The target is the mRNA interferase HigB from Planctomycetia.

Target sequence (residues cited without a prefix): MNIISRPAILEAQRRHPRCRKWLEEWWRNARSAQWTSLEDVRRTYPSADQVNKFLIFDAPEAKRLIVGIRYSRETPYRGGTLFVKEFLTHSDYVRGNWKKG

Starting antibody Fv (heavy chain H: and light chain L:, each numbered sequentially): VH: DVQLQESGPSLVKPSQTLSLTCSVTGDSLDFGLWSWIRKFPGNRLEYMGYVFFDGDTYYNPSLKSRISITRDTSKNQYYLDLNSVTTEDTATYYCANNNLGYWGQGTLVTVSA VL: DIVLTQSPATLSVTPGNSVSLSCRASQSILDELHWYQQKSHESPRLLIKFASESESGIPSRFSGSGSGTDFTLSINSVETEDFGMYFCQQDYAYPLTFGGGTKLEIK

This is the structural model for those sequences.
């Protein structure tokens, strides 16, 4: 998958050092993946959900990684694209403000 | 094919607002990260900021109080507003997408009394 | 802000010879460095991403190497179409920053 943008993942690591290893593994797995559906995503991340155009990944420390998703078949871009939106605490995720836009 | 095209005035007076439009074809502003970059005389490039597909923005701190980036998804256009310009804002302005893989042709804007 | 220092400022070369362009970062940026070509009156063109990954459609004579703070763009057997400006750019942290450029010109 193409991932927009690497600085967003690195900033999340700086703000949440305990999640750094998970975020690096996520980056590596997602960058090498060719996900065509939520089912494909769930083979690597069984707890992943999709709400509208967003994938939600369960991270350590009750964090959530929110990314926009354009599967490889849905884009003029080769390989599909992930758009890193937010890395949220559980309380911010439940509040639901990330669904705007 | 994704194409970006800048448009707007080529001459702006000091203290006025510089306003530019980027028109996008071959992709939708409902997806992506949409940036403005400028190139000063002497070949120095400066990243100005972006608008994200969800409407969120980032602005370079050097421009934070003067810059606004907005979008109109119905027109597939996004915009740069730079307030209170000086002659030091004279540059070629580019729009670019995502990881800066596609750029517009650039538009020269001169700030002069 | 992360400062990228490119050297040399100008590189004169006879077509057919090989060259190397340097980009040095003010701090470690891992592999988060990208190379652009800009010819006169054109927009920048992405050549190399993540220090060493060629963009689709880029001639194989272009290659990148390095990590951390020191990065190199290599052009094997320079062609007449390769003359112009070359910029490095980092996306390790915002604001994204560019090097000052290297002008590649005919000797």
């Amino acid at each position: 998958m193409n991932i927009i943008s690497r600085p967003a993942i690195l900033e999340a690591q700086r703000r949440h050092p305990r999640c750094r290893k998970w975020l690096e593994e996520w980056w590596r797995n997602a960058r090498s993946a060719q996900w065509t559906s939520l089912e494909d995503v769930r083979r690597t991340y069984p707890s992943a959900d999709q709400v509208n155009k967003f994938l939600i990944f369960d991270a350590p420390e009750a964090k959530r990684l929110i990314v926009g998703i354009r599967y490889s078949r849905e884009t003029p871009y080769r390989g599909g694209t992930l758009f890193v939106k937010e890395f949220l605490t559980h309380s911010d995720y439940v509040r639901g403000n990330w669904k705007k836009g | 094919d994704v194409q970006l095209q800048e448009s707007g005035p080529s001459l702006v007076k000091p203290s006025q607002t510089l306003s530019l439009t980027c028109s996008v074809t071959g992709d939708s502003l409902d997806f992506g990260l949409w940036s403005w970059i400028r190139k000063f005389p002497g070949n120095r490039l400066e990243y100005m900021g972006y608008v994200f597909f969800d409407g969120d923005t980032y602005y370079n701190p050097s421009l934070k109080s003067r810059i606004s980036i907005t979008r109109d998804t119905s027109k597939n256009q996004y915009y740069l507003d730079l307030n209170s310009v000086t002659t030091e804002d004279t540059a070629t302005y580019y729009c670019a997408n995502n990881n800066l893989g596609y750029w517009g042709q650039g538009t020269l804007v001169t700030v002069s009394a | 802000d992360i400062v990228l220092t490119q050297s040399p400022a100008t590189l004169s070369v006879t077509p057919g010879n090989s060259v190397s362009l340097s980009c040095r970062a003010s701090q470690s940026i891992l592999d988060e460095l990208h190379w652009y070509q800009q010819k006169s009156h054109e927009s920048p063109r992405l050549l190399i991403k993540f220090a060493s990954e060629s963009e689709s459609g880029i001639p194989s004579r272009f290659s990148g190497s390095g990590s951390g703070t020191d990065f190199t763009l290599s052009i094997n057997s320079v062609e007449t179409e390769d003359f112009g400006m070359y910029f490095c750019q980092q996306d390790y942290a915002y604001p994204l920053t560019f090097g000052g450029g290297t002008k590649l010109e005919i000797k």

All structures here, and all gains, losses and ties in binding, are computed rather than measured.

## Variant 1: H:Asp56

This variant has serine in place of H:Asp56, a CDR-H2 residue that forms a salt bridge with Lys85 but also lies near Glu86. Engineered into the starting sequence, the mutation is predicted to tighten binding to the target.

The serine makes no lasting contact, and H:Phe52 and H:Phe53 slip away from Lys85 and Gly68, respectively. Relief of repulsion from Glu86 probably outweighs the lost bridge, especially as H:Asp54 also pairs with Lys85. The variant becomes the parent sequence, the one on which further mutations are made.

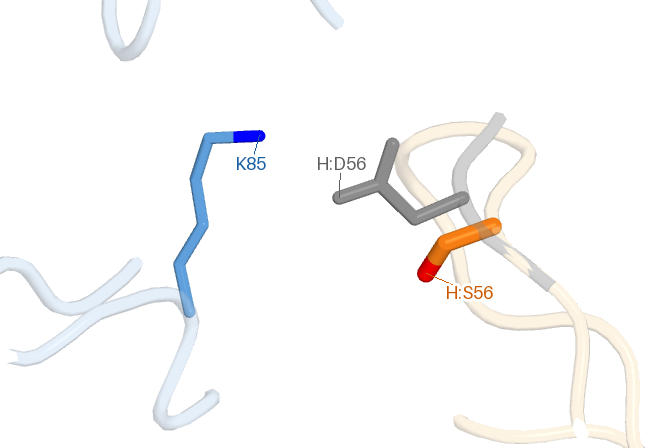
Serine in place of H:Asp56 near Lys85, with the old side chain gray, the new one orange and target residues blue. Only one of the repeated predictions is pictured each time, with dashes for its possible hydrogen bonds; the description keeps to bonds found in a majority of the models.

## Variant 2: H:Asn98 and L:Glu53

Methionine goes in place of H:Asn98, which rests against Ile4 from CDR-H3, and tyrosine in place of L:Glu53, the CDR-L2 salt-bridge partner of Arg31. The variant's predicted binding falls far short of the parent sequence's.

No reliable bound structure emerges. Either larger side chain could crowd the interface, but their effects cannot be separated. Both are dropped.

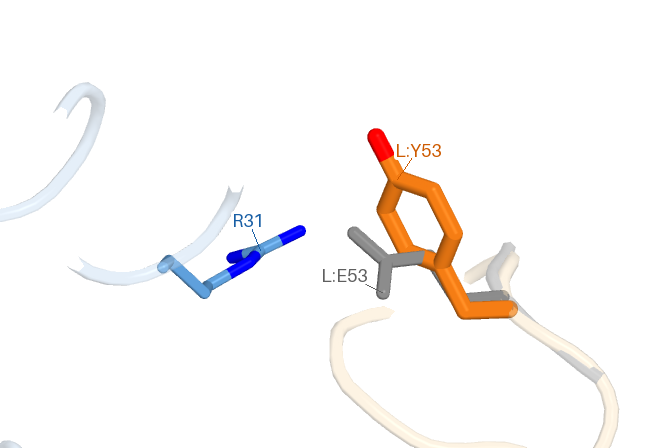
Tyrosine in place of L:Glu53 near Arg31, overlaid on the parent's pose.

## Variant 3: L:Glu55

Here leucine stands in place of L:Glu55, a CDR-L2 residue with no consistent target contact. The mutation is likely a wash.

The leucine just grazes Pro76. H:Asp27 and H:Asn97 lose their hydrogen bonds to Tyr77, and H:Asp27 nears the like-charged Glu74, while H:Asp1 and the H:Asp30 backbone gain hydrogen bonds to Thr75 and Lys53, respectively. These shifts appear to cancel, and the parent sequence is unchanged.

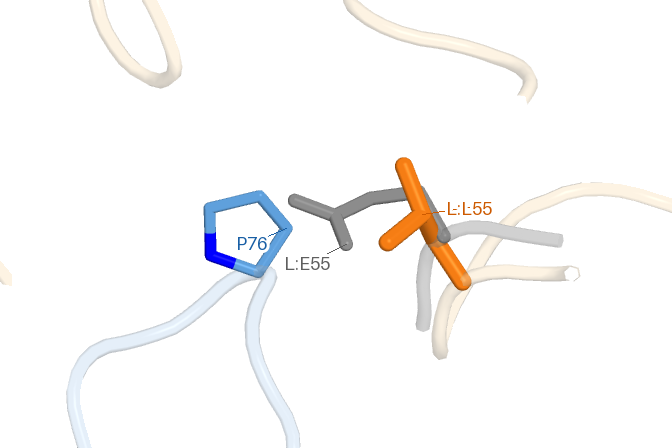
Leucine in place of L:Glu55 near Pro76, with the parent binder overlaid on the new pose.

## Variant 4: H:Phe31 and L:Phe50

This variant carries glutamine in place of H:Phe31 and glutamate in place of L:Phe50. The first ring, in CDR-H1, lies against Lys53, Arg70 and Phe83; the second, in CDR-L2, against Trp27 and Arg31. Together, the mutations are predicted to loosen binding sharply.

The glutamine hydrogen-bonds to Arg70 and the glutamate forms a salt bridge with Arg31, but contact with Phe83 and Trp27 is lost at these positions. The light chain also loses some packing against Pro7 and Leu10. New polar bonds, which must compete with water, seem a poor exchange for buried aromatic surface, though neither mutation can be blamed alone. Neither is kept.

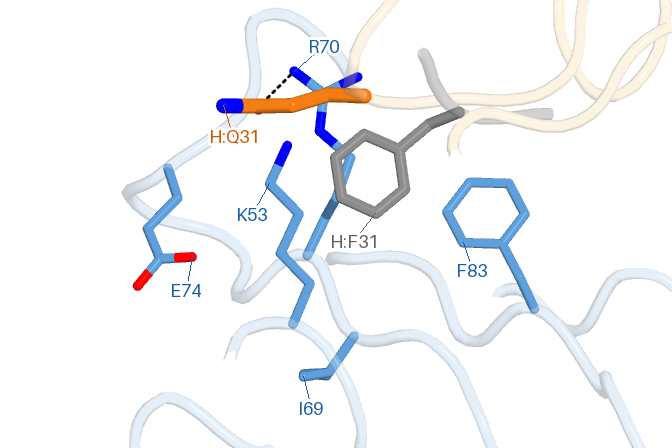
Glutamine in place of H:Phe31, with Lys53, Arg70 and Phe83 among the residues drawn.

## Variant 5: H:Trp34

Leucine goes in place of H:Trp34, a CDR-H1 residue that has no persistent contact with the target. In the prediction, the variant greatly underperforms the parent sequence.

The complex cannot be modelled with confidence, and no lost target contact accounts for that. A large residue here commonly points into the antibody domain, so the tryptophan may brace CDR-H1 from beneath. It stays.

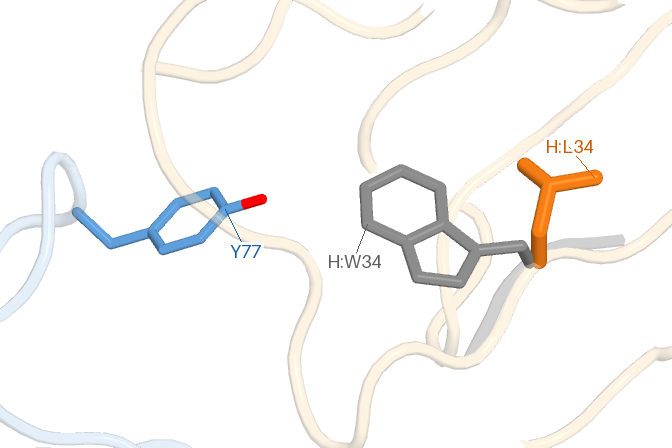
Leucine in place of H:Trp34, overlaid on the parent's pose and shown with Tyr77.

## Variant 6: L:Tyr94

The mutation is isoleucine in place of L:Tyr94, whose ring extends from CDR-L3 to lie against Pro7 in a target helix. This is likely a major setback.

The variant has no dependable pose. Aromatic faces stack well with proline rings, and a shorter, branched side chain probably cannot reproduce that fit despite being hydrophobic. The tyrosine is retained.

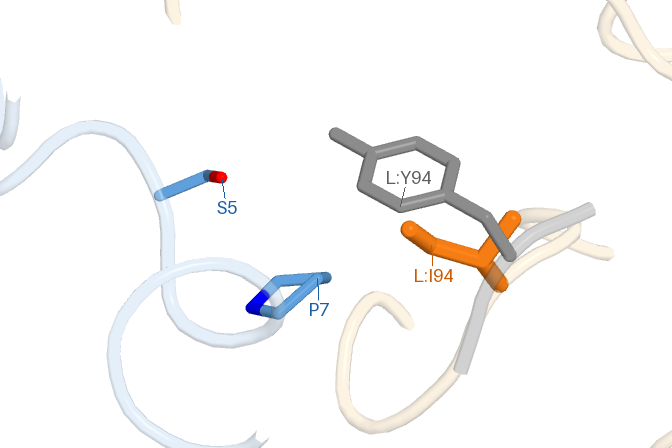
Isoleucine in place of L:Tyr94, shown with Ser5 and Pro7.

## Variant 7: H:Trp34

This time valine stands in place of H:Trp34, the CDR-H1 residue without a regular target partner. Introduced into the parent sequence, the mutation is expected to weaken binding severely.

As with leucine, the binder's placement is uncertain. Both results suggest that smaller aliphatic side chains cannot supply the internal support of the indole ring. The valine is discarded.

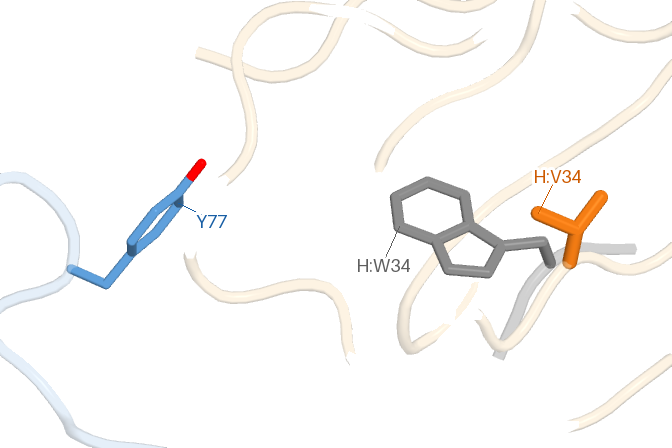
Valine in place of H:Trp34, shown with Tyr77.

## Variant 8: H:Asp30

Glutamate goes in place of H:Asp30, which only brushes Lys53 from CDR-H1. The variant's computed binding outperforms that of the parent sequence.

The glutamate brushes Lys53 just as lightly, so the contacts do not explain the gain. A longer, more flexible acid might sit more comfortably near the lysine. The mutation joins the parent sequence.

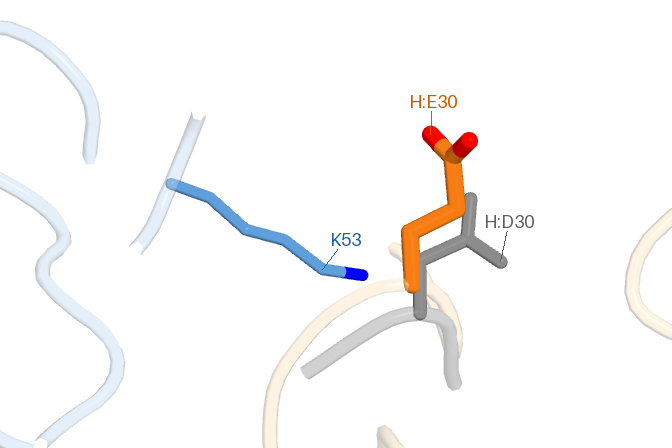
Glutamate in place of H:Asp30 near Lys53.

## Variant 9: H:Asn97 and H:Asn99

This CDR-H3 variant has arginine in place of H:Asn97, which hydrogen-bonds to Tyr77, and isoleucine in place of H:Asn99, which hydrogen-bonds to the Ile3 backbone and touches Ile4. The pair is likely a severe setback.

No trustworthy complex results. This short loop may lack room for arginine, whose charge could also repel Arg70, and an isoleucine side chain cannot form hydrogen bonds. Either could be responsible, and both asparagines remain.

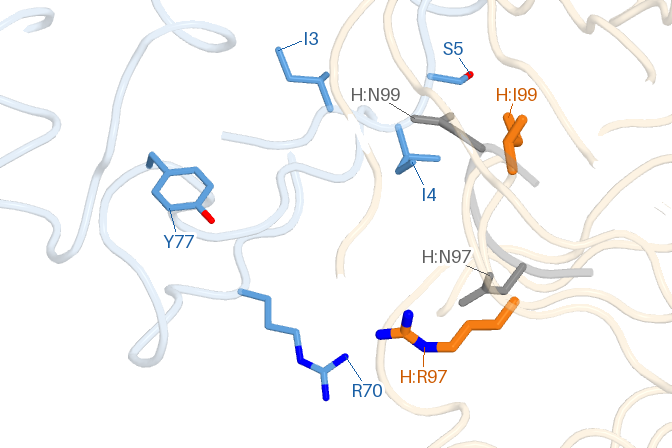
Arginine in place of H:Asn97 and isoleucine in place of H:Asn99, shown with Ile3, Ile4, Ser5, Arg70 and Tyr77.

## Variant 10: H:Ser28

Threonine goes in place of H:Ser28, a CDR-H1 residue that does not stay in touch with the target. Built into the parent sequence, the mutation strengthens predicted binding.

The threonine makes glancing contact with Arg70, and far away the L:Tyr92 backbone gains a hydrogen bond to Arg14. The added methyl group may steady the loop, but so faint a contact is an incomplete explanation. The mutation is carried forward.

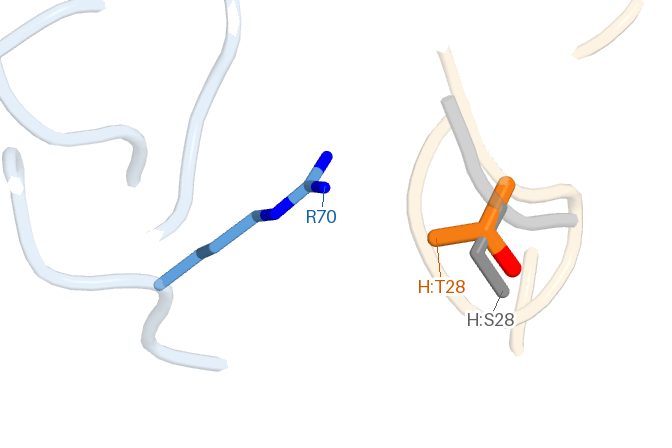
Threonine in place of H:Ser28 near Arg70.

## Variant 11: H:Phe53

The variant has tryptophan in place of H:Phe53, the CDR-H2 ring that nestles against Lys53, Phe54 and Phe83. Its modelled binding lags far behind the parent sequence's.

The tryptophan keeps those partners and reaches Gly68, and H:Asn99 gains contact with Ile4. However, L:Glu32 leaves Leu10 and L:Tyr92 loses its bond to Arg14. The larger ring may shift the whole Fv at the light chain's expense, so touching more residues need not mean a better fit. Phenylalanine stays.

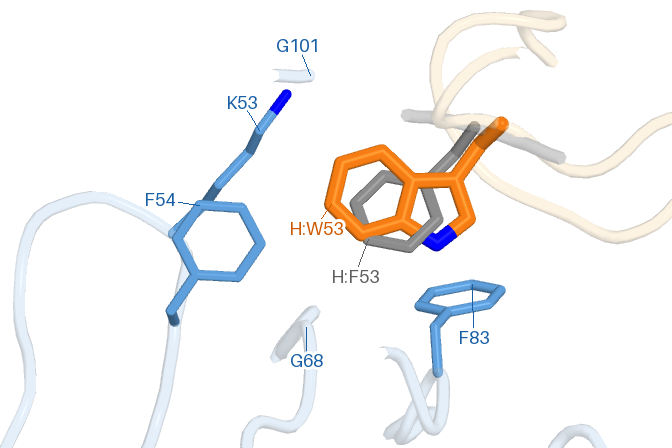
Tryptophan in place of H:Phe53, shown with Lys53, Phe54, Gly68, Phe83 and Gly101.

## Variant 12: H:Leu29 and L:Glu32

Methionine goes in place of H:Leu29, which has no stable target contact in CDR-H1, and valine in place of L:Glu32, which forms a salt bridge with Arg6 from CDR-L1 and lies against both Arg6 and Leu10. The combination is likely an improvement.

The methionine also stays clear of the target, and the valine contacts only Arg6. The H:Glu30 backbone now hydrogen-bonds to Lys53, H:Phe31 meets that lysine, and H:Asn99 rests against Ile4. Some contacts with Ile3, Pro7 and Arg14 disappear. Methionine may reseat CDR-H1, or valine may be easier to bury than a carboxylate; the credit cannot be divided. Both enter the parent sequence.

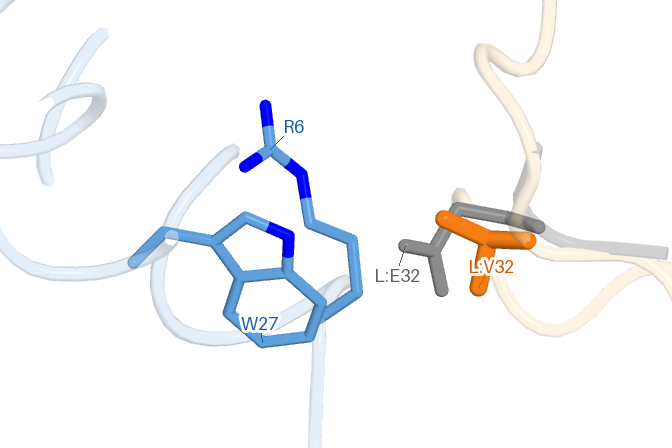
Valine in place of L:Glu32 near Arg6 and Trp27, with the parent binder overlaid on the new pose.

## Variant 13: L:Glu53

Alanine stands in place of L:Glu53, the CDR-L2 acid paired with Arg31. Engineered into the parent sequence, the mutation is predicted to preserve binding.

The alanine does not engage the target, so the salt bridge apparently contributes little. Its loss alone is therefore unlikely to explain variant 2, which leaves the bulk of tyrosine or the methionine at H:98 as suspects. The parent keeps its glutamate.

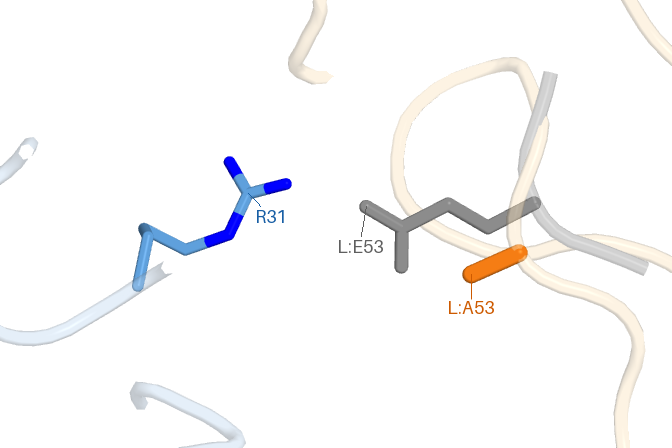
Alanine in place of L:Glu53 near Arg31.

## Variant 14: H:Gly32

Serine goes in place of H:Gly32, which skims Phe83 from CDR-H1. The variant is computed to underperform the parent sequence.

The serine lightly touches Arg70 and Phe83, but Lys53 loses both its hydrogen bond to the H:Glu30 backbone and its contact with H:Phe53. Even a small side chain may crowd this spot or disturb a backbone shape that glycine allows. Glycine is kept.

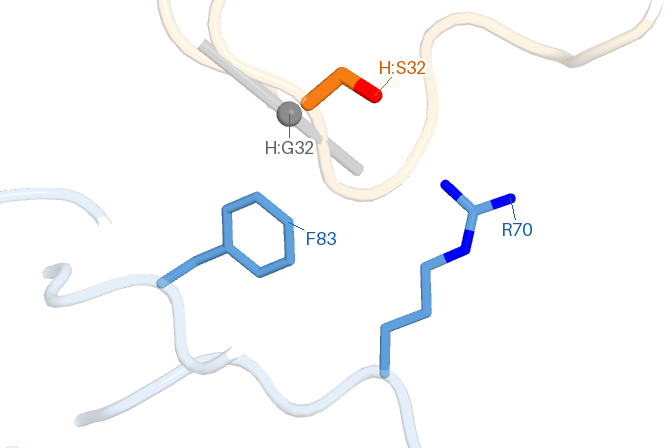
Serine in place of H:Gly32 near Arg70 and Phe83.

## Variant 15: H:Phe52

This variant has serine in place of H:Phe52, whose CDR-H2 ring covers Phe83 and Val84 on a target strand. The mutation is likely a large setback.

The serine reaches only Phe83. H:Asp54 picks up Gly101, but H:Glu30 and H:Phe31 lose their hold on Lys53, and H:Asn99 leaves Ile4. Removing the ring probably opens a gap that unsettles the neighboring loops. The mutation is not adopted.

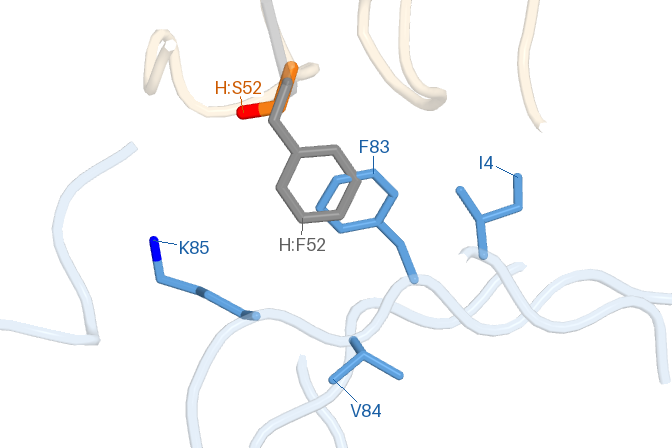
Serine in place of H:Phe52, shown with Ile4, Phe83, Val84 and Lys85.

## Variant 16: H:Phe52

Here tyrosine goes in place of H:Phe52, the same ring over Phe83 and Val84. In the parent sequence, the mutation leaves predicted binding about the same.

The tyrosine keeps that packing and adds hydrogen bonds to the backbone of Ile4 and Val84; H:Glu30 settles against Lys53, while H:Asn99 loses Ile4. Set beside the serine result, this suggests that the ring is what matters, with the new bonds merely repaying the cost of burying a hydroxyl. Phenylalanine remains.

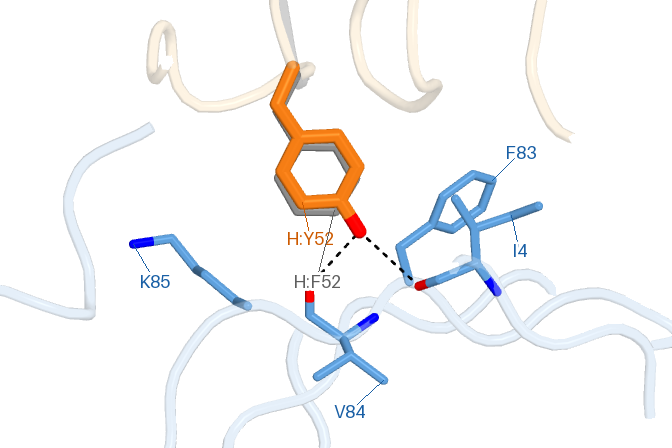
Tyrosine in place of H:Phe52, shown with Ile4, Phe83, Val84 and Lys85.

## The resulting design

The best design is variant 12, which has a confidently modelled interface and is predicted to bind far better than the starting Fv. It carries threonine in place of H:Ser28, methionine in place of H:Leu29, glutamate in place of H:Asp30, serine in place of H:Asp56 and valine in place of L:Glu32.

Final sequence: VH: DVQLQESGPSLVKPSQTLSLTCSVTGDTMEFGLWSWIRKFPGNRLEYMGYVFFDGSTYYNPSLKSRISITRDTSKNQYYLDLNSVTTEDTATYYCANNNLGYWGQGTLVTVSA VL: DIVLTQSPATLSVTPGNSVSLSCRASQSILDVLHWYQQKSHESPRLLIKFASESESGIPSRFSGSGSGTDFTLSINSVETEDFGMYFCQQDYAYPLTFGGGTKLEIK

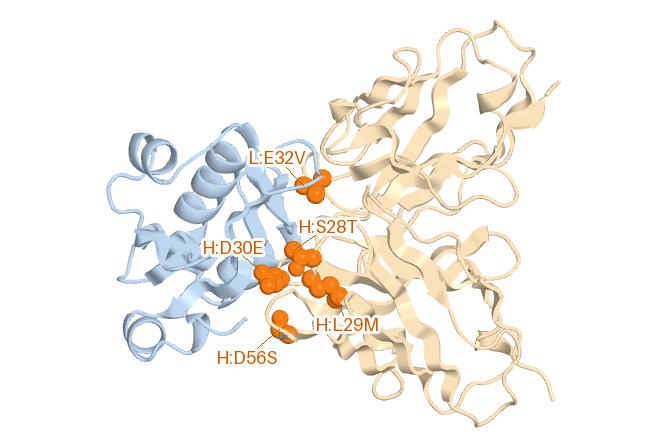
The whole final complex, with the target pale blue, the binder pale orange and side chains that differ from the start as orange spheres.

## What HigB wants from a binder

The predictions favor a cluster of aromatic rings around Phe83: phenylalanine or tyrosine at H:52, phenylalanine rather than tryptophan at H:53, and phenylalanine at H:31. On the target's helices, they favor L:Tyr94 against Pro7 and L:Phe50 against Trp27 and Arg31. The evidence for H:31 and L:50 comes only from a joint mutation. The same caveat applies to the CDR-H3 asparagines, which meet Tyr77 and Ile4 and appear best left small and polar.

Charge pairing matters less than this basic surface suggests. H:Asp27 with Arg70 and H:Asp54 with Lys85 persist untested, but the salt bridges from H:56, L:32 and L:53 can go without a net predicted loss. A small neutral residue is preferred to aspartate at H:56, near Glu86.

The predicted gains come from modest changes, largely at the rim, including threonine at H:28, glutamate at H:30, and methionine at H:29 together with valine at L:32. The predictions argue against replacing interface rings with polar or branched side chains, enlarging H:Phe53 or H:Gly32, and shrinking H:Trp34, which seems essential despite having no steady contact with the target.